# Designing a minibinder for the lactose-specific EIIA component

The binder covers a mostly helical surface of the PTS system lactose-specific EIIA component from Clostridium sp. CAG:1024, where nonpolar side chains lie among charged ones. It has 70 residues and meets the target with two helices and their connecting loop. All structures here, and all gains, losses and ties, are computed estimates rather than measurements.

Target sequence: MESTKCMSEEELELVCMEVISNAGEGRAHVYTALDLYLGGEREKAKKELETADGYLQAAHDAQFTKLMAYQLEGGEIKFQLIILHAMDLLMVASAERDMLKHVVMASIKE

Starting binder: SDKKEKALRILSEDSKDLLKFIRIIIKAVGSDSNFSEEDKEKIYELIKKALSKQLKFNEIVFIVKERSKK

Co-folded model of the target and the binder:
Amino acid sequence: MESTKCMSEEELELVCMEVISNAGEGRAHVYTALDLYLGGEREKAKKELETADGYLQAAHDAQFTKLMAYQLEGGEIKFQLIILHAMDLLMVASAERDMLKHVVMASIKE
Amino acid sequence: SDKKEKALRILSEDSKDLLKFIRIIIKAVGSDSNFSEEDKEKIYELIKKALSKQLKFNEIVFIVKERSKK
């Protein structure tokens, strides 16, 4: 790009879909862990949360390395709703994981 | 595109699901005598933090939408 480095709309959509896909998968595992916990399967819920952690970390890494780096280079972003949705999904899924992890770990402590 | 429409639907569902998740956590913590008051306080702090982040994010979305109007 001649005057300003700018991520193409397609590139931005692909990064956002990577974040959404991983955060959504992680969230599905968090909700499975919730069902396991409510059903009394506390060790299984812990294992499921470990799987969720892997996906949520991947989503976080994609957001940080690809979206943050672009902004740090001073590039101008033409905001799209998909960006906001990707960020919101990751934030919500991570919050849900944090809440349930504390519940599950407290329930196992003895 | 179809991806953008899907993202809009997911965002709406995510906010509703978060509140439902929080209600389930509060009910589970409140009805289970195995949780110490210290554990309950930590869980409530996590809930408060999640809601605060959601409100801050909604403010950002509002600002972005105002700028897109011109």

Each candidate is made from the best design so far and compared with it. Edits are always in the binder; target residues are marked as such.

## Phenylalanine 21 to methionine, isoleucine 25 to alanine

With these edits, the binder is predicted to bind far less tightly, and no reliable complex emerges. In the first helix, Phe21 originally nestles among target Val30, Tyr31, Leu34, Glu96, Met99 and Leu100, while Ile25 meets target Leu100 and Val103. A flexible chain and a methyl group probably underfill this largely nonpolar patch.

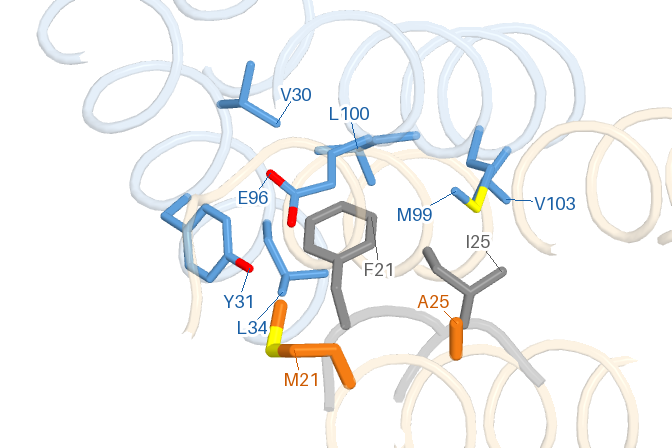
Met21 and Ala25 overlaid on the earlier pose near target Tyr31, Leu100 and Val103, with old side chains gray, new ones orange and target residues blue. Throughout, dashed lines are the polar contacts of just the one model drawn; some don't hold up in repeat predictions, and the text doesn't count them.

## Isoleucine 22 to glutamine, lysine 42 to asparagine

With this pair in place, the binder is expected to underperform the starting design. Gln22 still touches target Met99, but Asn42, in the second helix, loses lysine's contact with target His102. Farther away, Asp14 loses its salt bridge to target Arg27.

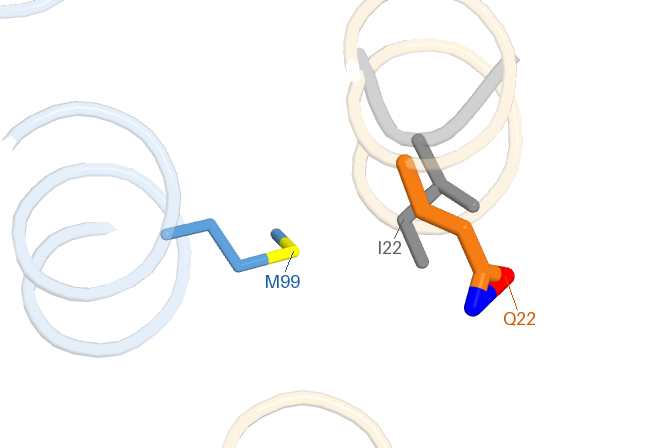
Isoleucine 22 to glutamine, beside target Met99.

## Asparagine 34 to tyrosine, aspartate 39 to tyrosine

These edits severely impair predicted binding, leaving the binder's placement uncertain. Loop residue Asn34 has no stable contact to lose, whereas Asp39 lies against target Ala106 and pairs with target Lys109. Tyrosine removes that charge and may crowd the site.

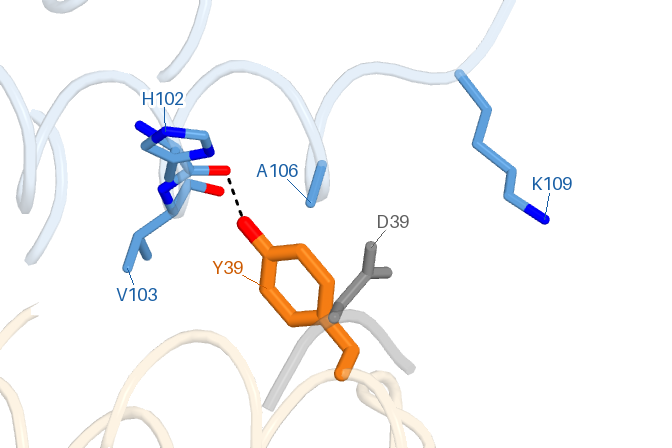
Aspartate 39 to tyrosine, near target Ala106 and Lys109.

## Phenylalanine 21 to asparagine, aspartate 39 to glutamate

With Asn21 and Glu39, modelled binding is much weaker, with no dependable arrangement. Glutamate preserves the charge at 39, so suspicion falls on the small, polar asparagine replacing a ring among nonpolar neighbors.

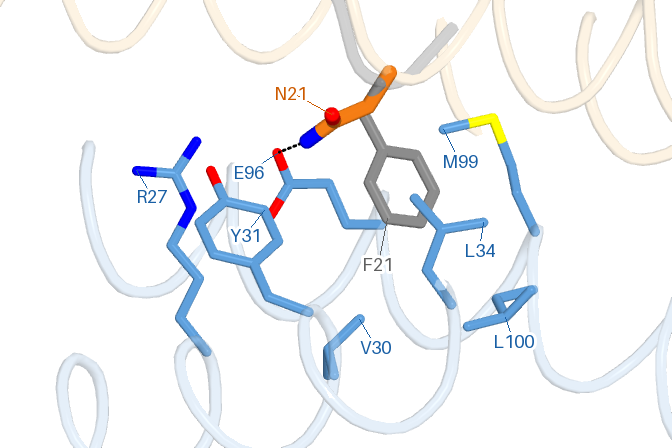
Phenylalanine 21 to asparagine, among target Val30, Tyr31, Leu34 and Met99.

## Phenylalanine 21 to leucine, phenylalanine 35 to tryptophan

With these edits in place, the binder falls far behind in the predictions and finds no convincing position. Leucine is nonpolar but lacks the ring's breadth, and tryptophan may be too large where loop residue Phe35 meets target Val103.

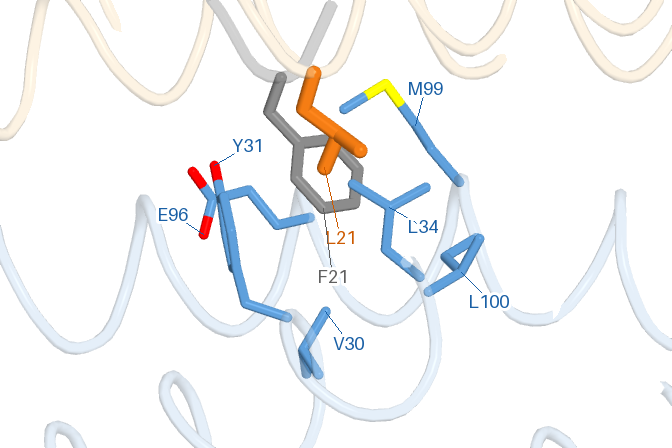
Phenylalanine 21 to leucine, among target Tyr31, Leu34 and Leu100.

## Leucine 18 to valine, phenylalanine 21 to tyrosine

This pair sharply reduces predicted binding, again without a trustworthy complex. Valine shortens a side chain that reaches target Val92 and Glu96, while tyrosine adds a hydroxyl that may fit poorly at 21.

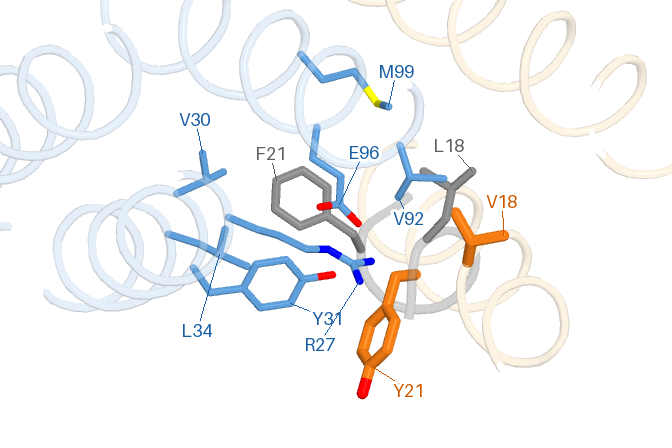
Val18 and Tyr21 overlaid on the earlier pose, near target Tyr31, Val92 and Glu96.

## Lysine 42 to alanine, lysine 53 to methionine

With Ala42 and Met53, the binder is predicted to bind about as tightly. They keep the lysines' contacts with target His102 and Met91, respectively, suggesting that neither positive charge is essential. The starting design stays.

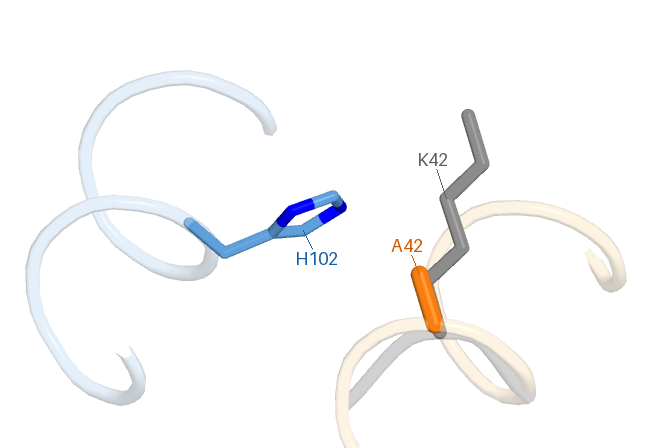
Lysine 42 to alanine, beside target His102.

## Lysine 3 to glutamate, alanine 7 to leucine

With these edits in place, the binder is predicted to outperform the starting design, and both are kept. Position 3 makes no lasting contact either way. Ala7 only grazes target His85, whereas Leu7 rests against target Leu81 and His85. Its longer reach plausibly helps, although Leu8 leaves target Leu81 and Gln54 loses its hydrogen bond to target Asp88.

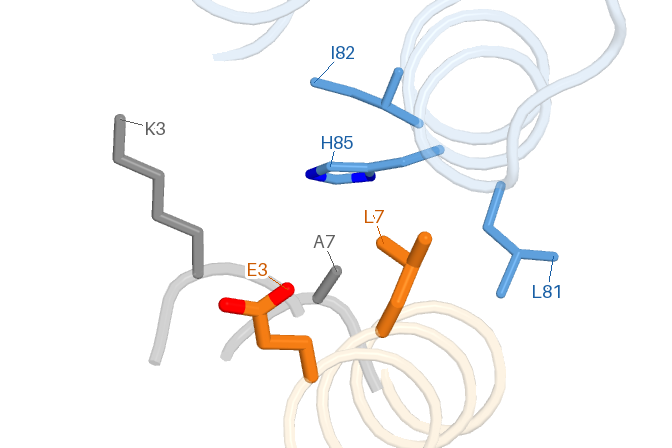
Alanine 7 to leucine and lysine 3 to glutamate near target Leu81 and His85, with the old binder overlaid on the new pose.

## Leucine 11 to valine, phenylalanine 57 to tyrosine

These edits greatly impair computed binding. Leu11 touches target Leu84, His85 and Asp88; valine retains only Asp88. In the second helix, Tyr57 hydrogen-bonds to the backbone of target Leu84 and Asp88 and trades contact with target Met91 for Met87. New hydrogen bonds do not guarantee a gain.

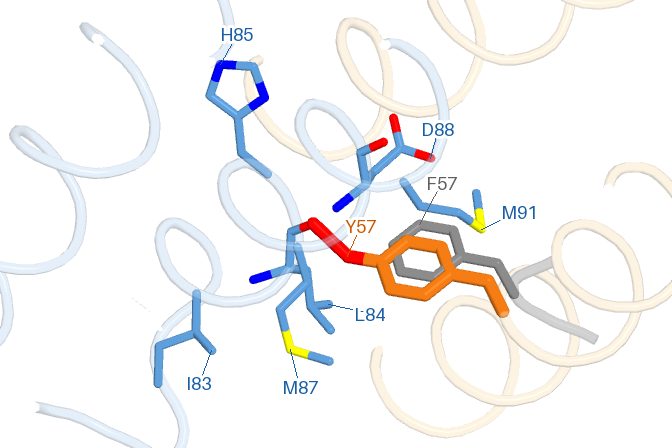
Phenylalanine 57 to tyrosine, near target Leu84, Met87, Asp88 and Met91.

## Leucine 11 to valine, aspartate 14 to asparagine

With Val11 and Asn14, the binder is predicted to bind more tightly, and both carry forward. Asp14 pairs with target Arg27 but sits near the equally negative target Asp88. Neutral asparagine hydrogen-bonds to both, probably relieving repulsion. Val11 only brushes target Asp88, and its presence here suggests that Tyr57 was the previous candidate's problem.

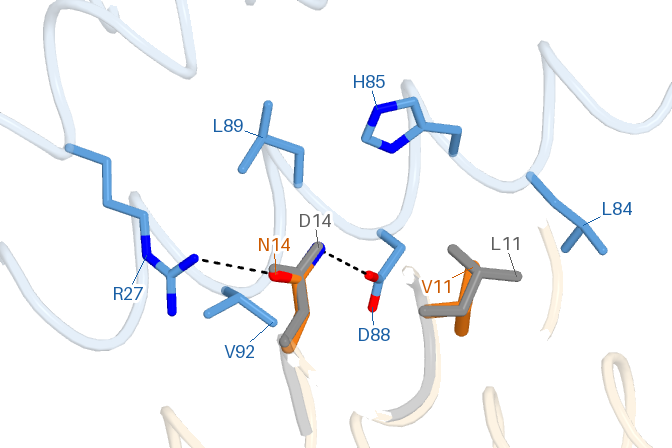
Aspartate 14 to asparagine and leucine 11 to valine, near target Arg27, His85 and Asp88.

## Isoleucine 24 to threonine, aspartate 32 to asparagine

With this pair in place, the binder roughly matches the best design so far in the predictions and is not adopted. Thr24, branched like isoleucine, still meets target Leu34 and Leu38. Asn32 gives up the loop's salt bridge to target Arg42, which seems dispensable.

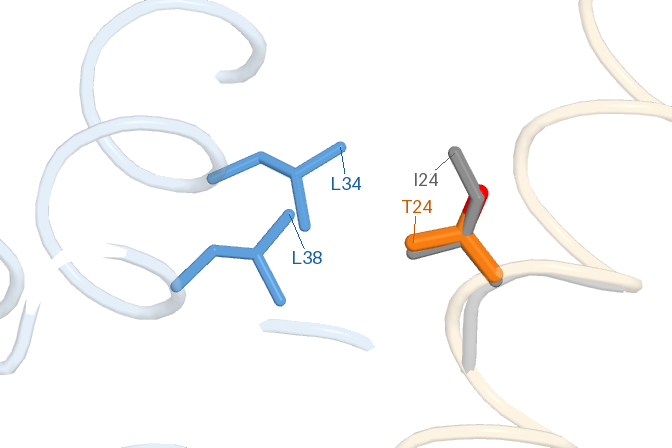
Isoleucine 24 to threonine, beside target Leu34 and Leu38.

## Asparagine 14 to phenylalanine, leucine 18 to histidine

These edits impair predicted binding. Phe14 spreads over target Arg27, Asp88, Leu89 and Val92 but cannot replace asparagine's hydrogen bonds. His18 gains one to target Glu96, while Asp17 loses its salt bridge to target Arg27. Covering charged groups with a ring may outweigh the added packing.

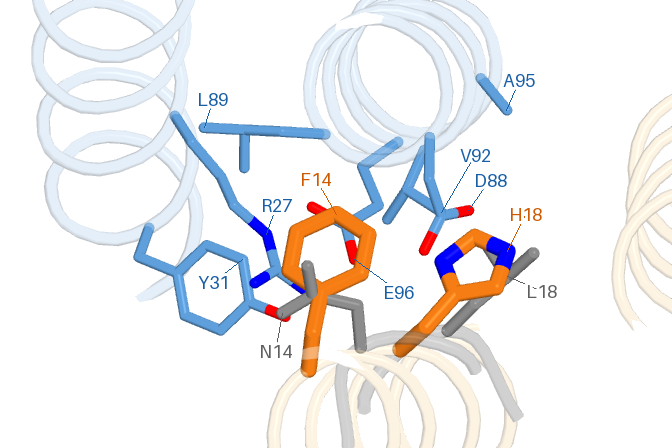
Asparagine 14 to phenylalanine and leucine 18 to histidine, near target Arg27, Asp88 and Glu96.

## Lysine 53 to phenylalanine, phenylalanine 57 to glutamate

With Phe53 and Glu57, the binder is expected to bind about as tightly, so neither is kept. Phe53 maintains contact with target Met91. Glu57 abandons target Leu84, Met87 and Met91 and brings negative charge near target Asp88. The contacts do not explain why this is tolerated.

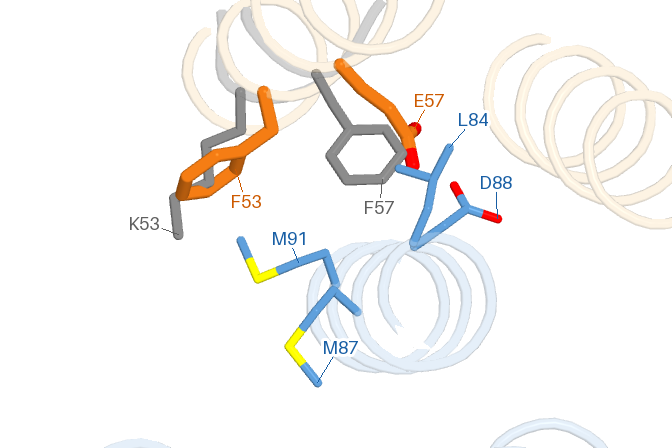
Phenylalanine 57 to glutamate and lysine 53 to phenylalanine, near target Asp88 and Met91.

## Isoleucine 47 to proline, phenylalanine 57 to asparagine

With these edits in place, the modelled binder underperforms the best design so far. Pro47 still touches target Met99, but Asn57 holds no steady contact. The binder shifts, and Ile25 and Phe35 leave target Val103. Proline, lacking a backbone amide hydrogen, may disturb the second helix.

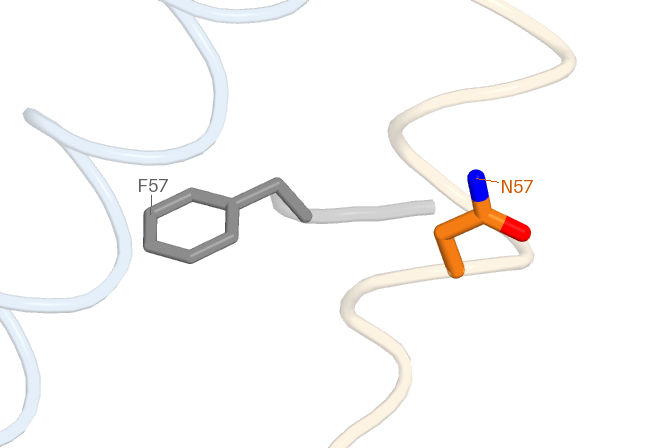
Phenylalanine 57 to asparagine, with the old binder overlaid on the new pose and no target residue close enough to draw.

## Isoleucine 25 to tyrosine, alanine 50 to serine

This pair badly impairs predicted binding, and no credible docking remains. Tyrosine may overfill isoleucine's place against target Leu100 and Val103. Serine adds polarity where Ala50 skims the nonpolar target Ala95 and Met99.

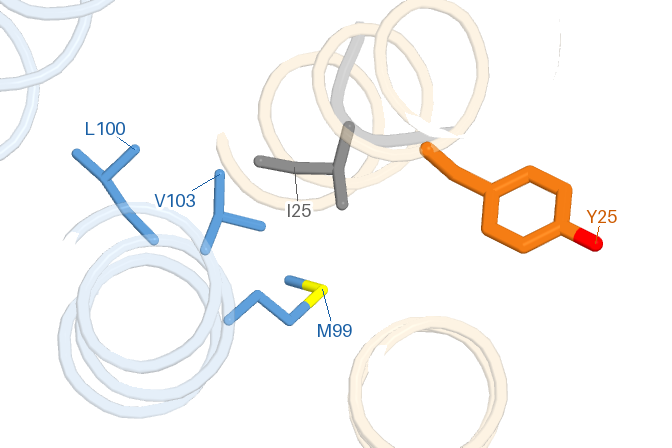
Isoleucine 25 to tyrosine, overlaid on the earlier pose near target Met99, Leu100 and Val103.

## Asparagine 14 to aspartate, leucine 46 to histidine

With Asp14 and His46, the binder is predicted to bind far less tightly. Aspartate restores the salt bridge to target Arg27, along with the like charge beside target Asp88. His46 keeps leucine's contacts with target Asp98 and Met99 but is more polar. Either edit could contribute.

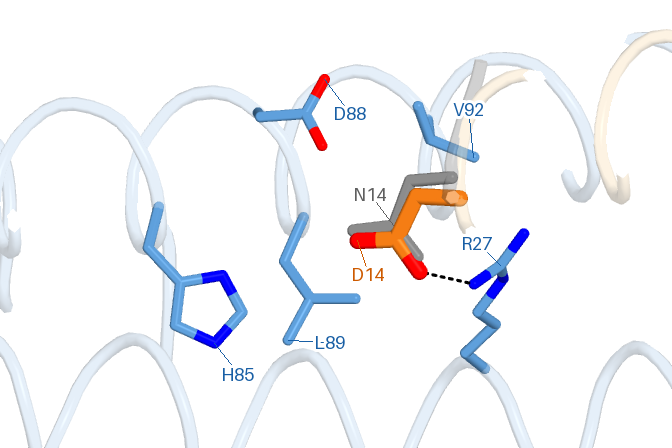
Asparagine 14 to aspartate, near target Arg27 and Asp88.

## Phenylalanine 21 to tyrosine, isoleucine 22 to phenylalanine

With these edits in place, the binder is predicted to trail the best design so far by a wide margin. Phe22 keeps contact with target Met99. Tyr21 hydrogen-bonds to the backbone of target Glu96 but loses target Met99 and Leu100, and Ile25 leaves target Leu100 and Val103. The extra bulk seems to disrupt the nonpolar packing.

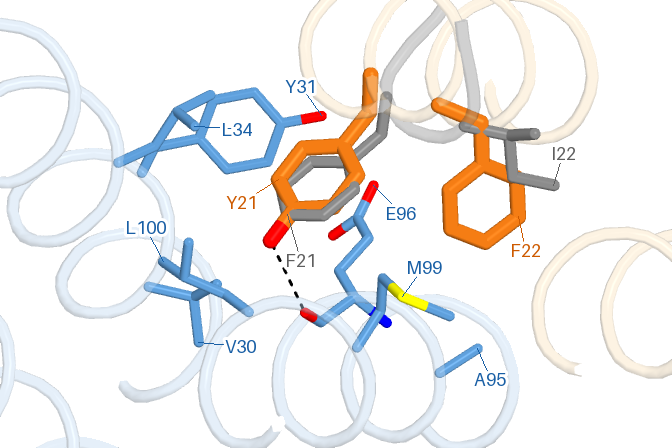
Phenylalanine 21 to tyrosine and isoleucine 22 to phenylalanine, near target Glu96, Met99 and Leu100.

## Lysine 4 to arginine, asparagine 14 to glutamine

These edits weaken computed binding. Arg4 meets target Leu81 more fully than lysine does. The longer Gln14 hydrogen-bonds to target His85 and Asp88 and no longer to Arg27, suggesting that length matters alongside neutrality.

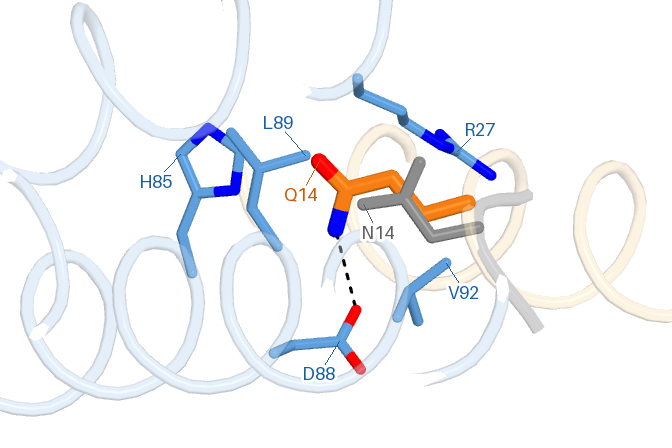
Asparagine 14 to glutamine, near target Arg27, His85 and Asp88.

## Aspartate 17 to glutamate, lysine 65 to valine

With Glu17 and Val65, the binder is predicted to bind more tightly, and both are kept. Glu17 preserves the salt bridge to target Arg27, position 65 has no steady target contact either way, and Leu7 regains target His85. These small differences leave the cause unclear.

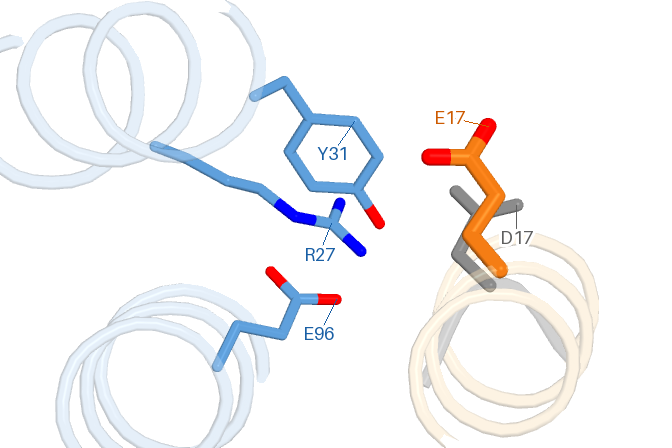
Aspartate 17 to glutamate, near target Arg27, Tyr31 and Glu96.

## What this target asks of a binder

The best design overall carries Glu3, Leu7, Val11, Asn14, Glu17 and Val65. It has a confidently modelled interface and is predicted to bind far better than the start.

Final binder: SDEKEKLLRIVSENSKELLKFIRIIIKAVGSDSNFSEEDKEKIYELIKKALSKQLKFNEIVFIVVERSKK

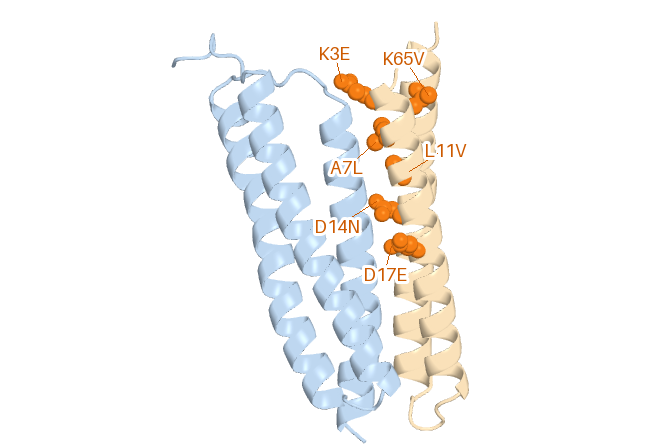
The final complex, with the target pale blue, the binder pale orange and side chains that differ from the start as orange spheres.

Every edit came with a partner, so single-position preferences are inferences. The predictions favor a nonpolar core, with Phe21 among target Val30, Tyr31, Leu34, Met99 and Leu100, and Ile25 against target Leu100 and Val103. Every candidate altering either fares far worse. Phe35, Ile43, Leu46 and Ile47 extend this packing around target Met99 and Val103.

Elsewhere, the predictions favor leucine at 7 against target Leu81 and His85, a short neutral amide at 14 bridging target Arg27 and Asp88, and an acidic residue at 17 paired with target Arg27. Positions 24, 32 and 53 look more forgiving. Phe57 covers target Leu84, Met87 and Met91, though one candidate manages without it.

The predictions argue against resizing the core side chains, placing negative charge at 14, putting proline in the second helix, and giving up nonpolar packing for an extra hydrogen bond.